# A nanobody at the surface of a GNAT acetyltransferase

Our target is a GNAT-family acetyltransferase from Cystobacterineae, or possibly one domain of it. The site spans helices, strands and loops, mixing hydrophobic and polar side chains.

Target sequence: MPSLRPVHPTDDAFLFKLYASTRQDLAHLGLAEPQKELLLRMQWKAQWQSYSSRYPGSAPQLVLVNGQPVGRLWVARVPGELRVMDISLLPEHRGAGLGTGLLRALQQEATAAGTPVRLSVAHDNPARRLYERLGFTRREGGTALAEPFLLLEWTPPAAPTAASSPAPRPPSE

Starting nanobody: QLQLVESGGGLVQAGGSMRLSCAASRNIYELEVGWHRQAPGKQRELVAKIILTITKYADSVKGRFTISRDNTKNTVYLQMNSLKVEDTAVYYCAAADFPSKELYWGQGTQVTVSS

Every structure here is computed, and every outcome is inferred from those structures, not measured. Numbering is sequential along each chain, not by an antibody scheme. Each round mutates the parent, the best binder so far.

## Round 1

The binder's Lys101, in CDR3, rests against target Ser120 and Phe149. Does tyrosine in place of Lys101 damage the interface?

Yes, predicted binding suffers greatly, and the parent stays. The variant cannot be placed reliably on the target, so we can only suspect that the ring is too bulky.

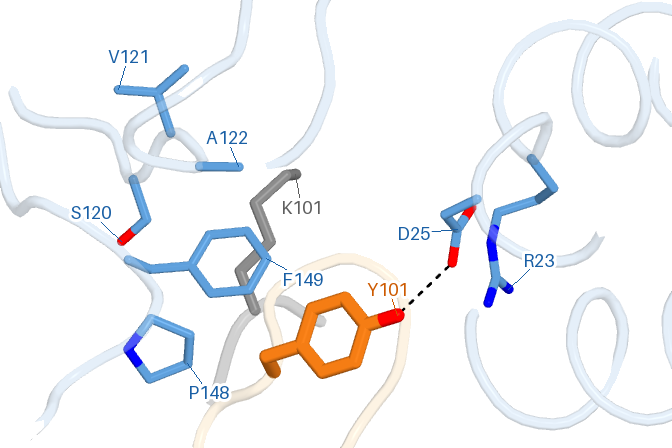
Tyrosine (orange) in place of Lys101 (gray), with target residues including Ser120 and Phe149 in blue. Dashes in these pictures mark polar contacts in a single prediction; the text follows the consensus of the predictions, so the two can differ.

## Round 2

Pro99, in CDR3, touches target Tyr19, Gln43 and Gln47, and its backbone hydrogen-bonds to target Gln47 and Tyr51. Can a variant with alanine in place of Pro99 out-bind the parent?

Yes, by a large predicted margin, and it becomes the parent. The contacts are unchanged and do not explain the gain. Perhaps the loop settles more comfortably without proline's rigid ring.

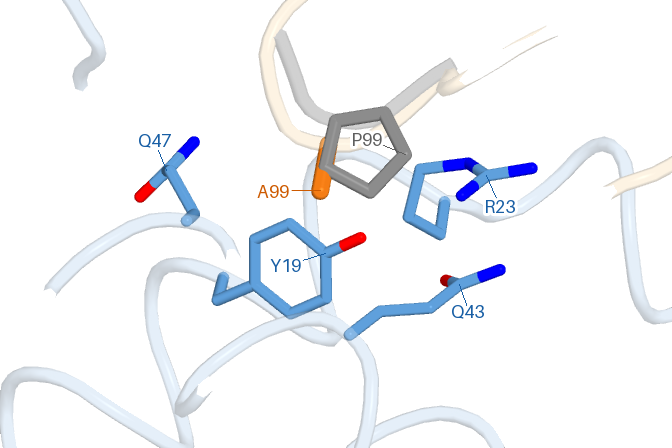
Alanine in place of Pro99, with target Tyr19, Gln43 and Gln47.

## Round 3

Leu52, in CDR2, meets target Leu31 and Leu39. With isoleucine in place of Leu52, does the binder attach better?

No, it is predicted to attach about as before, so leucine stays. Isoleucine keeps both partners and adds target Gln35, while binder Glu30 loses target Ala46. Either isomer seems to suit this greasy patch.

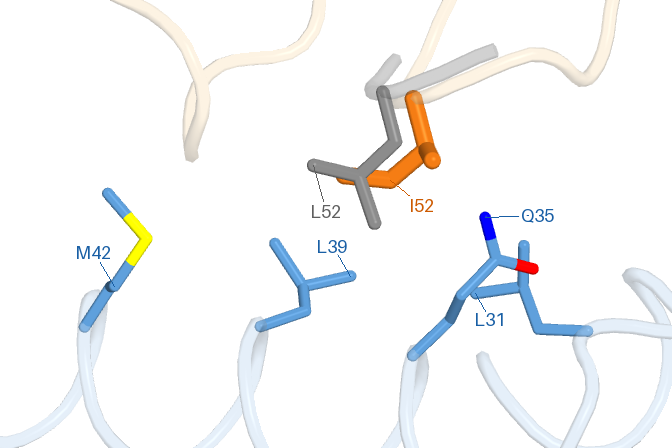
Isoleucine in place of Leu52, with target Leu31, Gln35 and Leu39.

## Round 4

Tyr29, in CDR1, leans on target Met42. Should we expect phenylalanine in place of Tyr29 to leave binding intact, or change it?

Modelled binding stays intact, and we keep the parent. The ring touches target Leu38 as well as Met42, but neither that addition nor the missing hydroxyl appears to matter much.

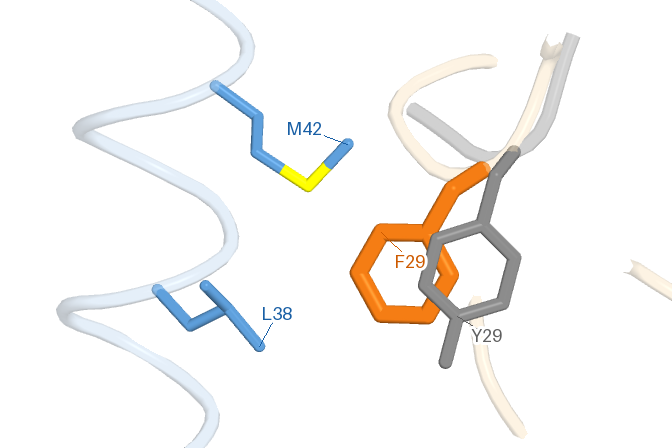
Phenylalanine in place of Tyr29, with target Leu38 and Met42.

## Round 5

Glu30, in CDR1, contacts target Met42, Gln43 and Ala46, with a backbone hydrogen bond to Gln43. Does phenylalanine in place of Glu30 give better affinity?

No, predicted affinity is poorer, so glutamate stays. Phenylalanine keeps the backbone bond but lies against target Leu39 and Met42. Binder Tyr29 loses Met42, while binder Lys101 gains a hydrogen bond to the backbone of target Ser120. The new ring may crowd its neighbour.

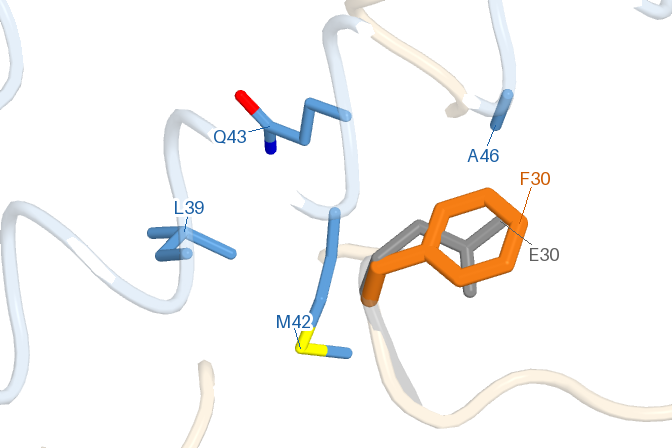
Phenylalanine in place of Glu30, with target Leu39, Met42 and Gln43.

## Round 6

Leu103, in CDR3, touches target Pro148. Does phenylalanine in place of Leu103 compromise recognition?

No, predicted recognition improves, and the mutation carries forward. The ring spans target Glu147, Pro148 and Phe149, and binder Trp105 gains a hydrogen bond to Glu147. A broad aromatic face probably covers this loop better.

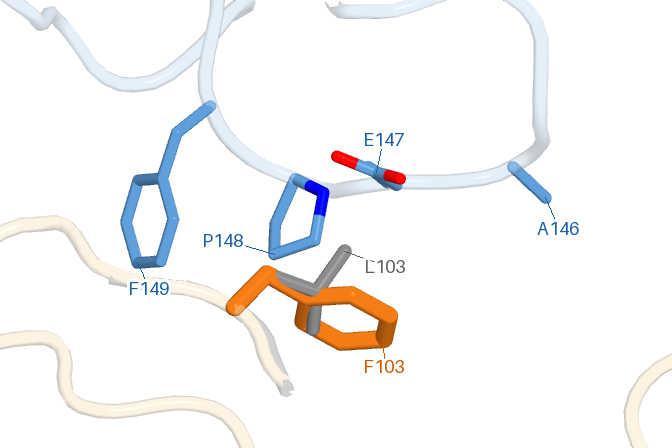
Phenylalanine in place of Leu103, with target Glu147, Pro148 and Phe149.

## Round 7

Binder Tyr29 still rests on target Met42. Can you tell whether aspartate in place of Tyr29 damages the interface?

It does not: predicted binding benefits, and we have a new parent. Aspartate only grazes Met42, so contacts do not explain the improvement. An aromatic ring here appears dispensable.

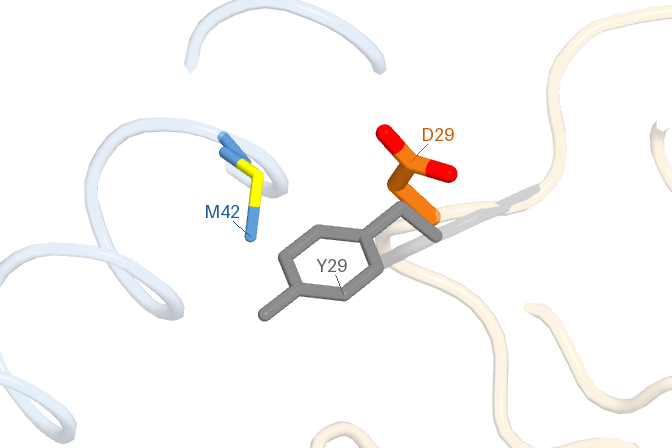
Aspartate in place of Tyr29, with target Met42.

## Round 8

Binder Leu52 now touches target Leu31, Gln35 and Leu39, while CDR3's Glu102 forms a salt bridge with target Arg54. With phenylalanine in place of Leu52 and arginine in place of Glu102, can the variant out-bind the parent?

No, the prediction is a tie, and neither mutation is kept. Phenylalanine reaches target Gln35, Leu38, Leu39 and Met42, while arginine puts positive charge beside positive Arg54. Added packing may offset repulsion, or both changes may matter little.

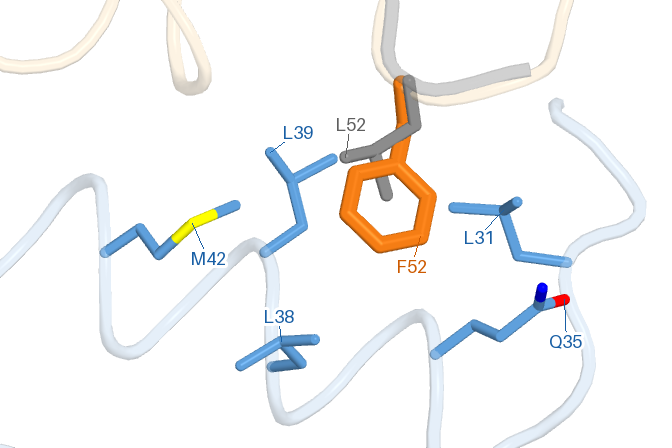
Phenylalanine in place of Leu52, with target Gln35, Leu38, Leu39 and Met42.

## Round 9

Binder Lys101 contacts target Ser120 and Phe149 and hydrogen-bonds to the backbone of target Met85. Binder Phe103 covers target Glu147 through Phe149. With glutamine in place of Lys101 and leucine in place of Phe103, does the binder attach better?

No, it is predicted to attach far less well, so the parent stands. Glutamine touches target Ser120, Val121 and Phe149, bonding to the backbone at Val121 and Ala122 instead of Met85. Leucine loses Phe149, and binder Trp105 lets go of Glu147. Reversing round 6 probably contributes, but glutamine's share is unknown.

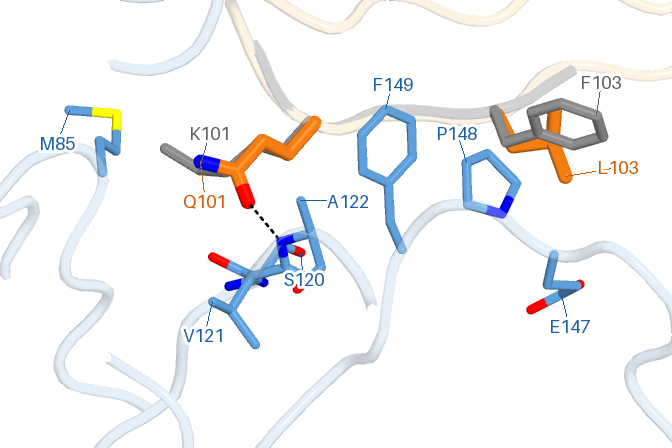
Glutamine in place of Lys101 and leucine in place of Phe103, with target Ser120, Val121, Pro148 and Phe149.

## Round 10

Binder Glu102 pairs with target Arg54, and binder Phe103 lies along the target loop around Pro148. Do arginine in place of Glu102 and leucine in place of Phe103 leave binding intact, or change it?

They change predicted binding much for the worse, and neither is kept. Like charges replace the salt bridge, leucine loses target Phe149, and binder Trp105 again leaves target Glu147. Since round 8 tolerates arginine, the missing ring is the likelier culprit, though repulsion may add to the damage.

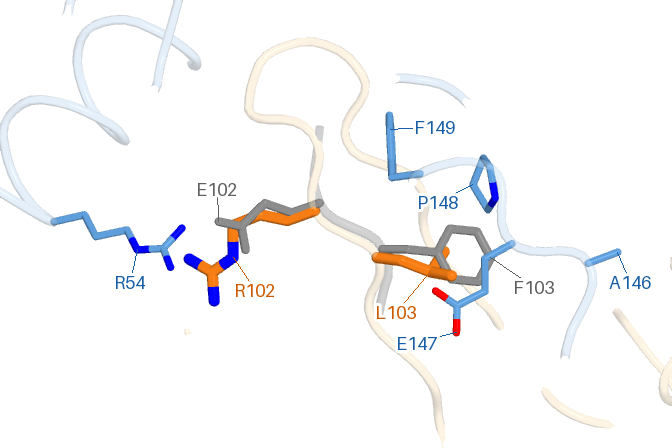
Arginine in place of Glu102 and leucine in place of Phe103, with target Arg54, Glu147 and Phe149.

## Round 11

CDR2's Ile51 touches target Leu29 and Leu39, and CDR3's Phe98 meets target Arg23, Pro148 and Phe149. Do valine in place of Ile51 and isoleucine in place of Phe98 give better affinity?

No, computed affinity is poorer, and the parent remains. Valine keeps both leucines, while isoleucine retains Arg23 and Phe149 but loses Pro148. Both side chains shrink, possibly loosening the fit, and we cannot separate their effects.

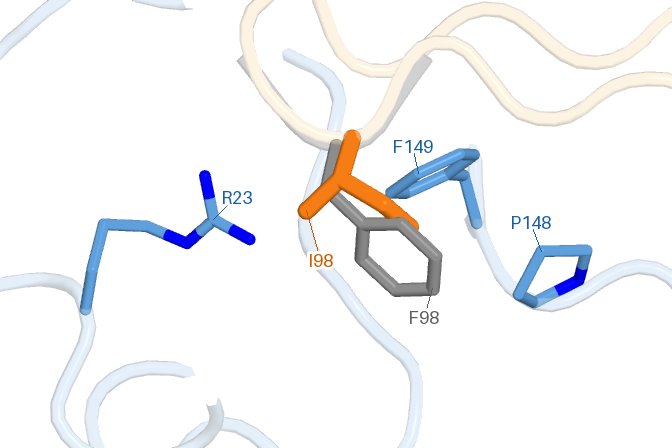
Isoleucine in place of Phe98, with target Arg23, Pro148 and Phe149.

## Round 12

Consider binder Ile51 alone, against target Leu29 and Leu39. Does leucine in place of Ile51 compromise recognition?

No, predicted recognition is essentially unaffected, and isoleucine stays. Leucine touches only Leu39, suggesting that this position need not reach Leu29.

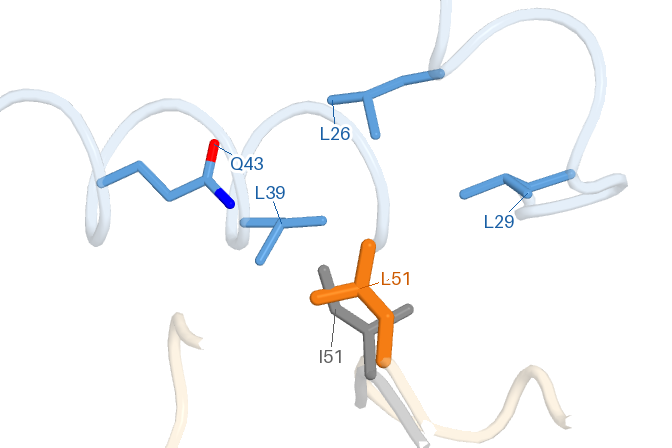
Leucine in place of Ile51, with target Leu29 and Leu39.

## Round 13

CDR2's Ile54 contacts target Leu29 and Leu31, while CDR3's Ser100 just brushes target Gln47, Ser50 and Tyr51. Do leucine in place of Ile54 and isoleucine in place of Ser100 damage the interface?

No, predicted binding benefits, and both carry forward. Leucine keeps the same partners, while isoleucine settles against the residues that serine only brushes. Binder Thr53 gains a hydrogen bond to target Gln35, and binder Lys101 a backbone hydrogen bond to target Ser120. Meanwhile, binder Ile51, Ala99 and Phe103 lose target Leu29, Tyr19 and Phe149, respectively. Fuller packing against the helix is a plausible reason, but neither mutation is tested alone.

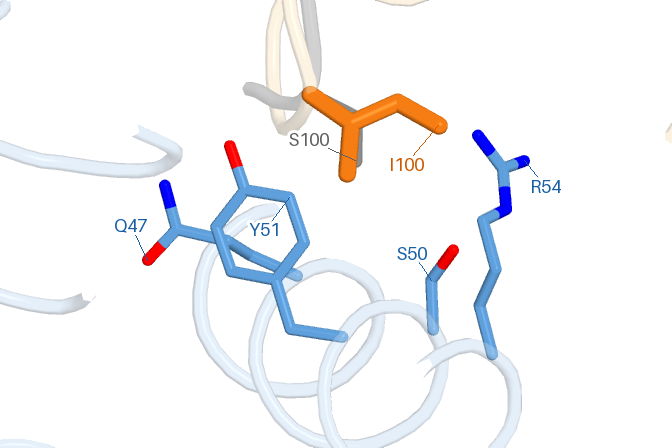
Isoleucine in place of Ser100, with target Gln47, Ser50 and Tyr51.

## Round 14

Binder Glu30 still meets target Met42, Gln43 and Ala46. Can a variant with aspartate in place of Glu30 out-bind the parent?

No, they tie in the prediction, and glutamate stays. Aspartate loses Ala46 but keeps the others, including the backbone bond to Gln43. Binder Leu52 gains Met42, and binder Thr53 loses its bond to target Gln35. Either acid seems adequate.

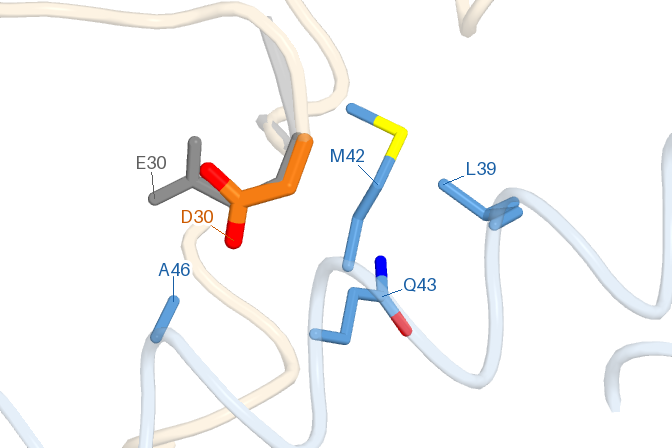
Aspartate in place of Glu30, with target Met42, Gln43 and Ala46.

## Round 15

Binder Ile100 sits against target Gln47, Ser50 and Tyr51. With glutamine in place of Ile100, does the binder attach better?

No, it is predicted to attach less well, so isoleucine stays. Glutamine hydrogen-bonds to Ser50 and touches Tyr51 but loses Gln47. Binder Ala99 gains a backbone bond to Tyr51, and binder Phe98 loses target Pro148. The new hydrogen bonds apparently cannot repay the loss of nonpolar packing.

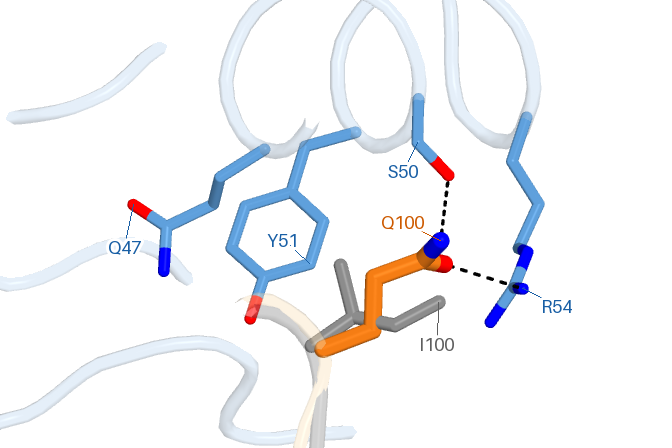
Glutamine in place of Ile100, with target Gln47, Ser50 and Tyr51.

## Round 16

Binder Lys101 touches target Ser120 and Phe149, with a backbone hydrogen bond to Ser120. Should we expect valine in place of Lys101 to leave binding intact, or change it?

Predicted binding stays intact, and we keep the parent. Valine lacks the bond but contacts target Ser120, Val121 and Phe149. Binder Ala96 gains Phe149, while binder Phe98 loses target Pro148. Positive charge seems unnecessary here, which supports bulk as tyrosine's problem.

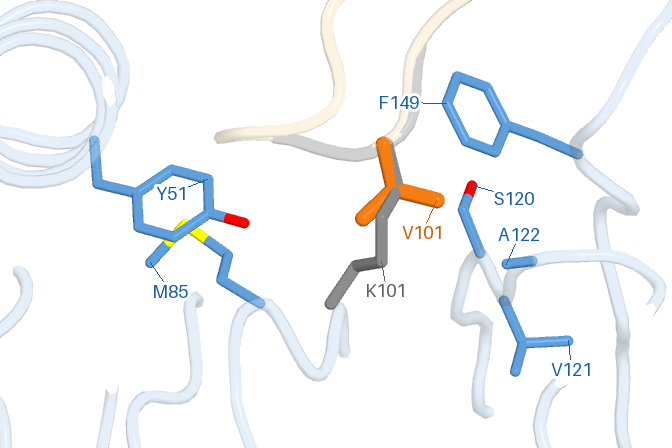
Valine in place of Lys101, with target Ser120, Val121 and Phe149.

## What does this target want?

The best design comes from round 13 and is predicted to bind far better than the start. Its changed residues are Asp29, Leu54, Ala99, Ile100 and Phe103.

Final sequence: QLQLVESGGGLVQAGGSMRLSCAASRNIDELEVGWHRQAPGKQRELVAKIILTLTKYADSVKGRFTISRDNTKNTVYLQMNSLKVEDTAVYYCAAADFAIKEFYWGQGTQVTVSS

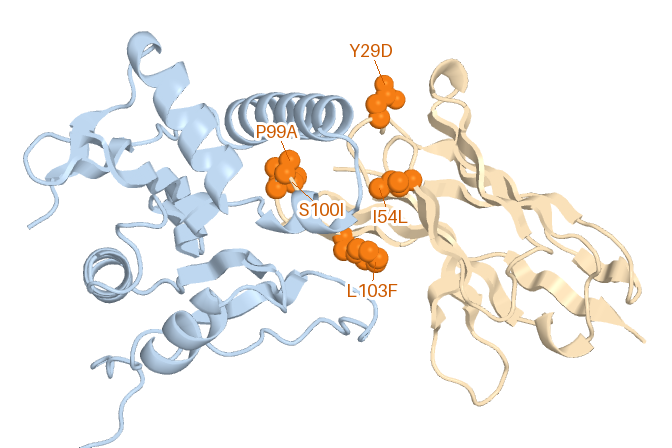
The final complex, with the target pale blue, the binder pale orange and side chains that differ from the start as orange spheres.

CDR3 carries much of the modelled interface. Against the target helix bearing Gln47 and Tyr51, the predictions favor alanine over proline at binder position 99 and nonpolar isoleucine at 100. Against the target loop around Pro148, they favor phenylalanine at 103, supported by framework Trp105. Keeping binder Phe98, and Glu102 opposite target Arg54, looks prudent, although both are changed only in paired mutations.

In CDR2, aliphatic side chains at 51, 52 and 54 suit the target's leucine patch. In CDR1, the predictions favor aspartate over a ring at 29 and accept either acid at 30. At 101 they accept lysine or valine. They advise against tyrosine at 101, phenylalanine at 30, glutamine at 100 and giving up the ring at 103.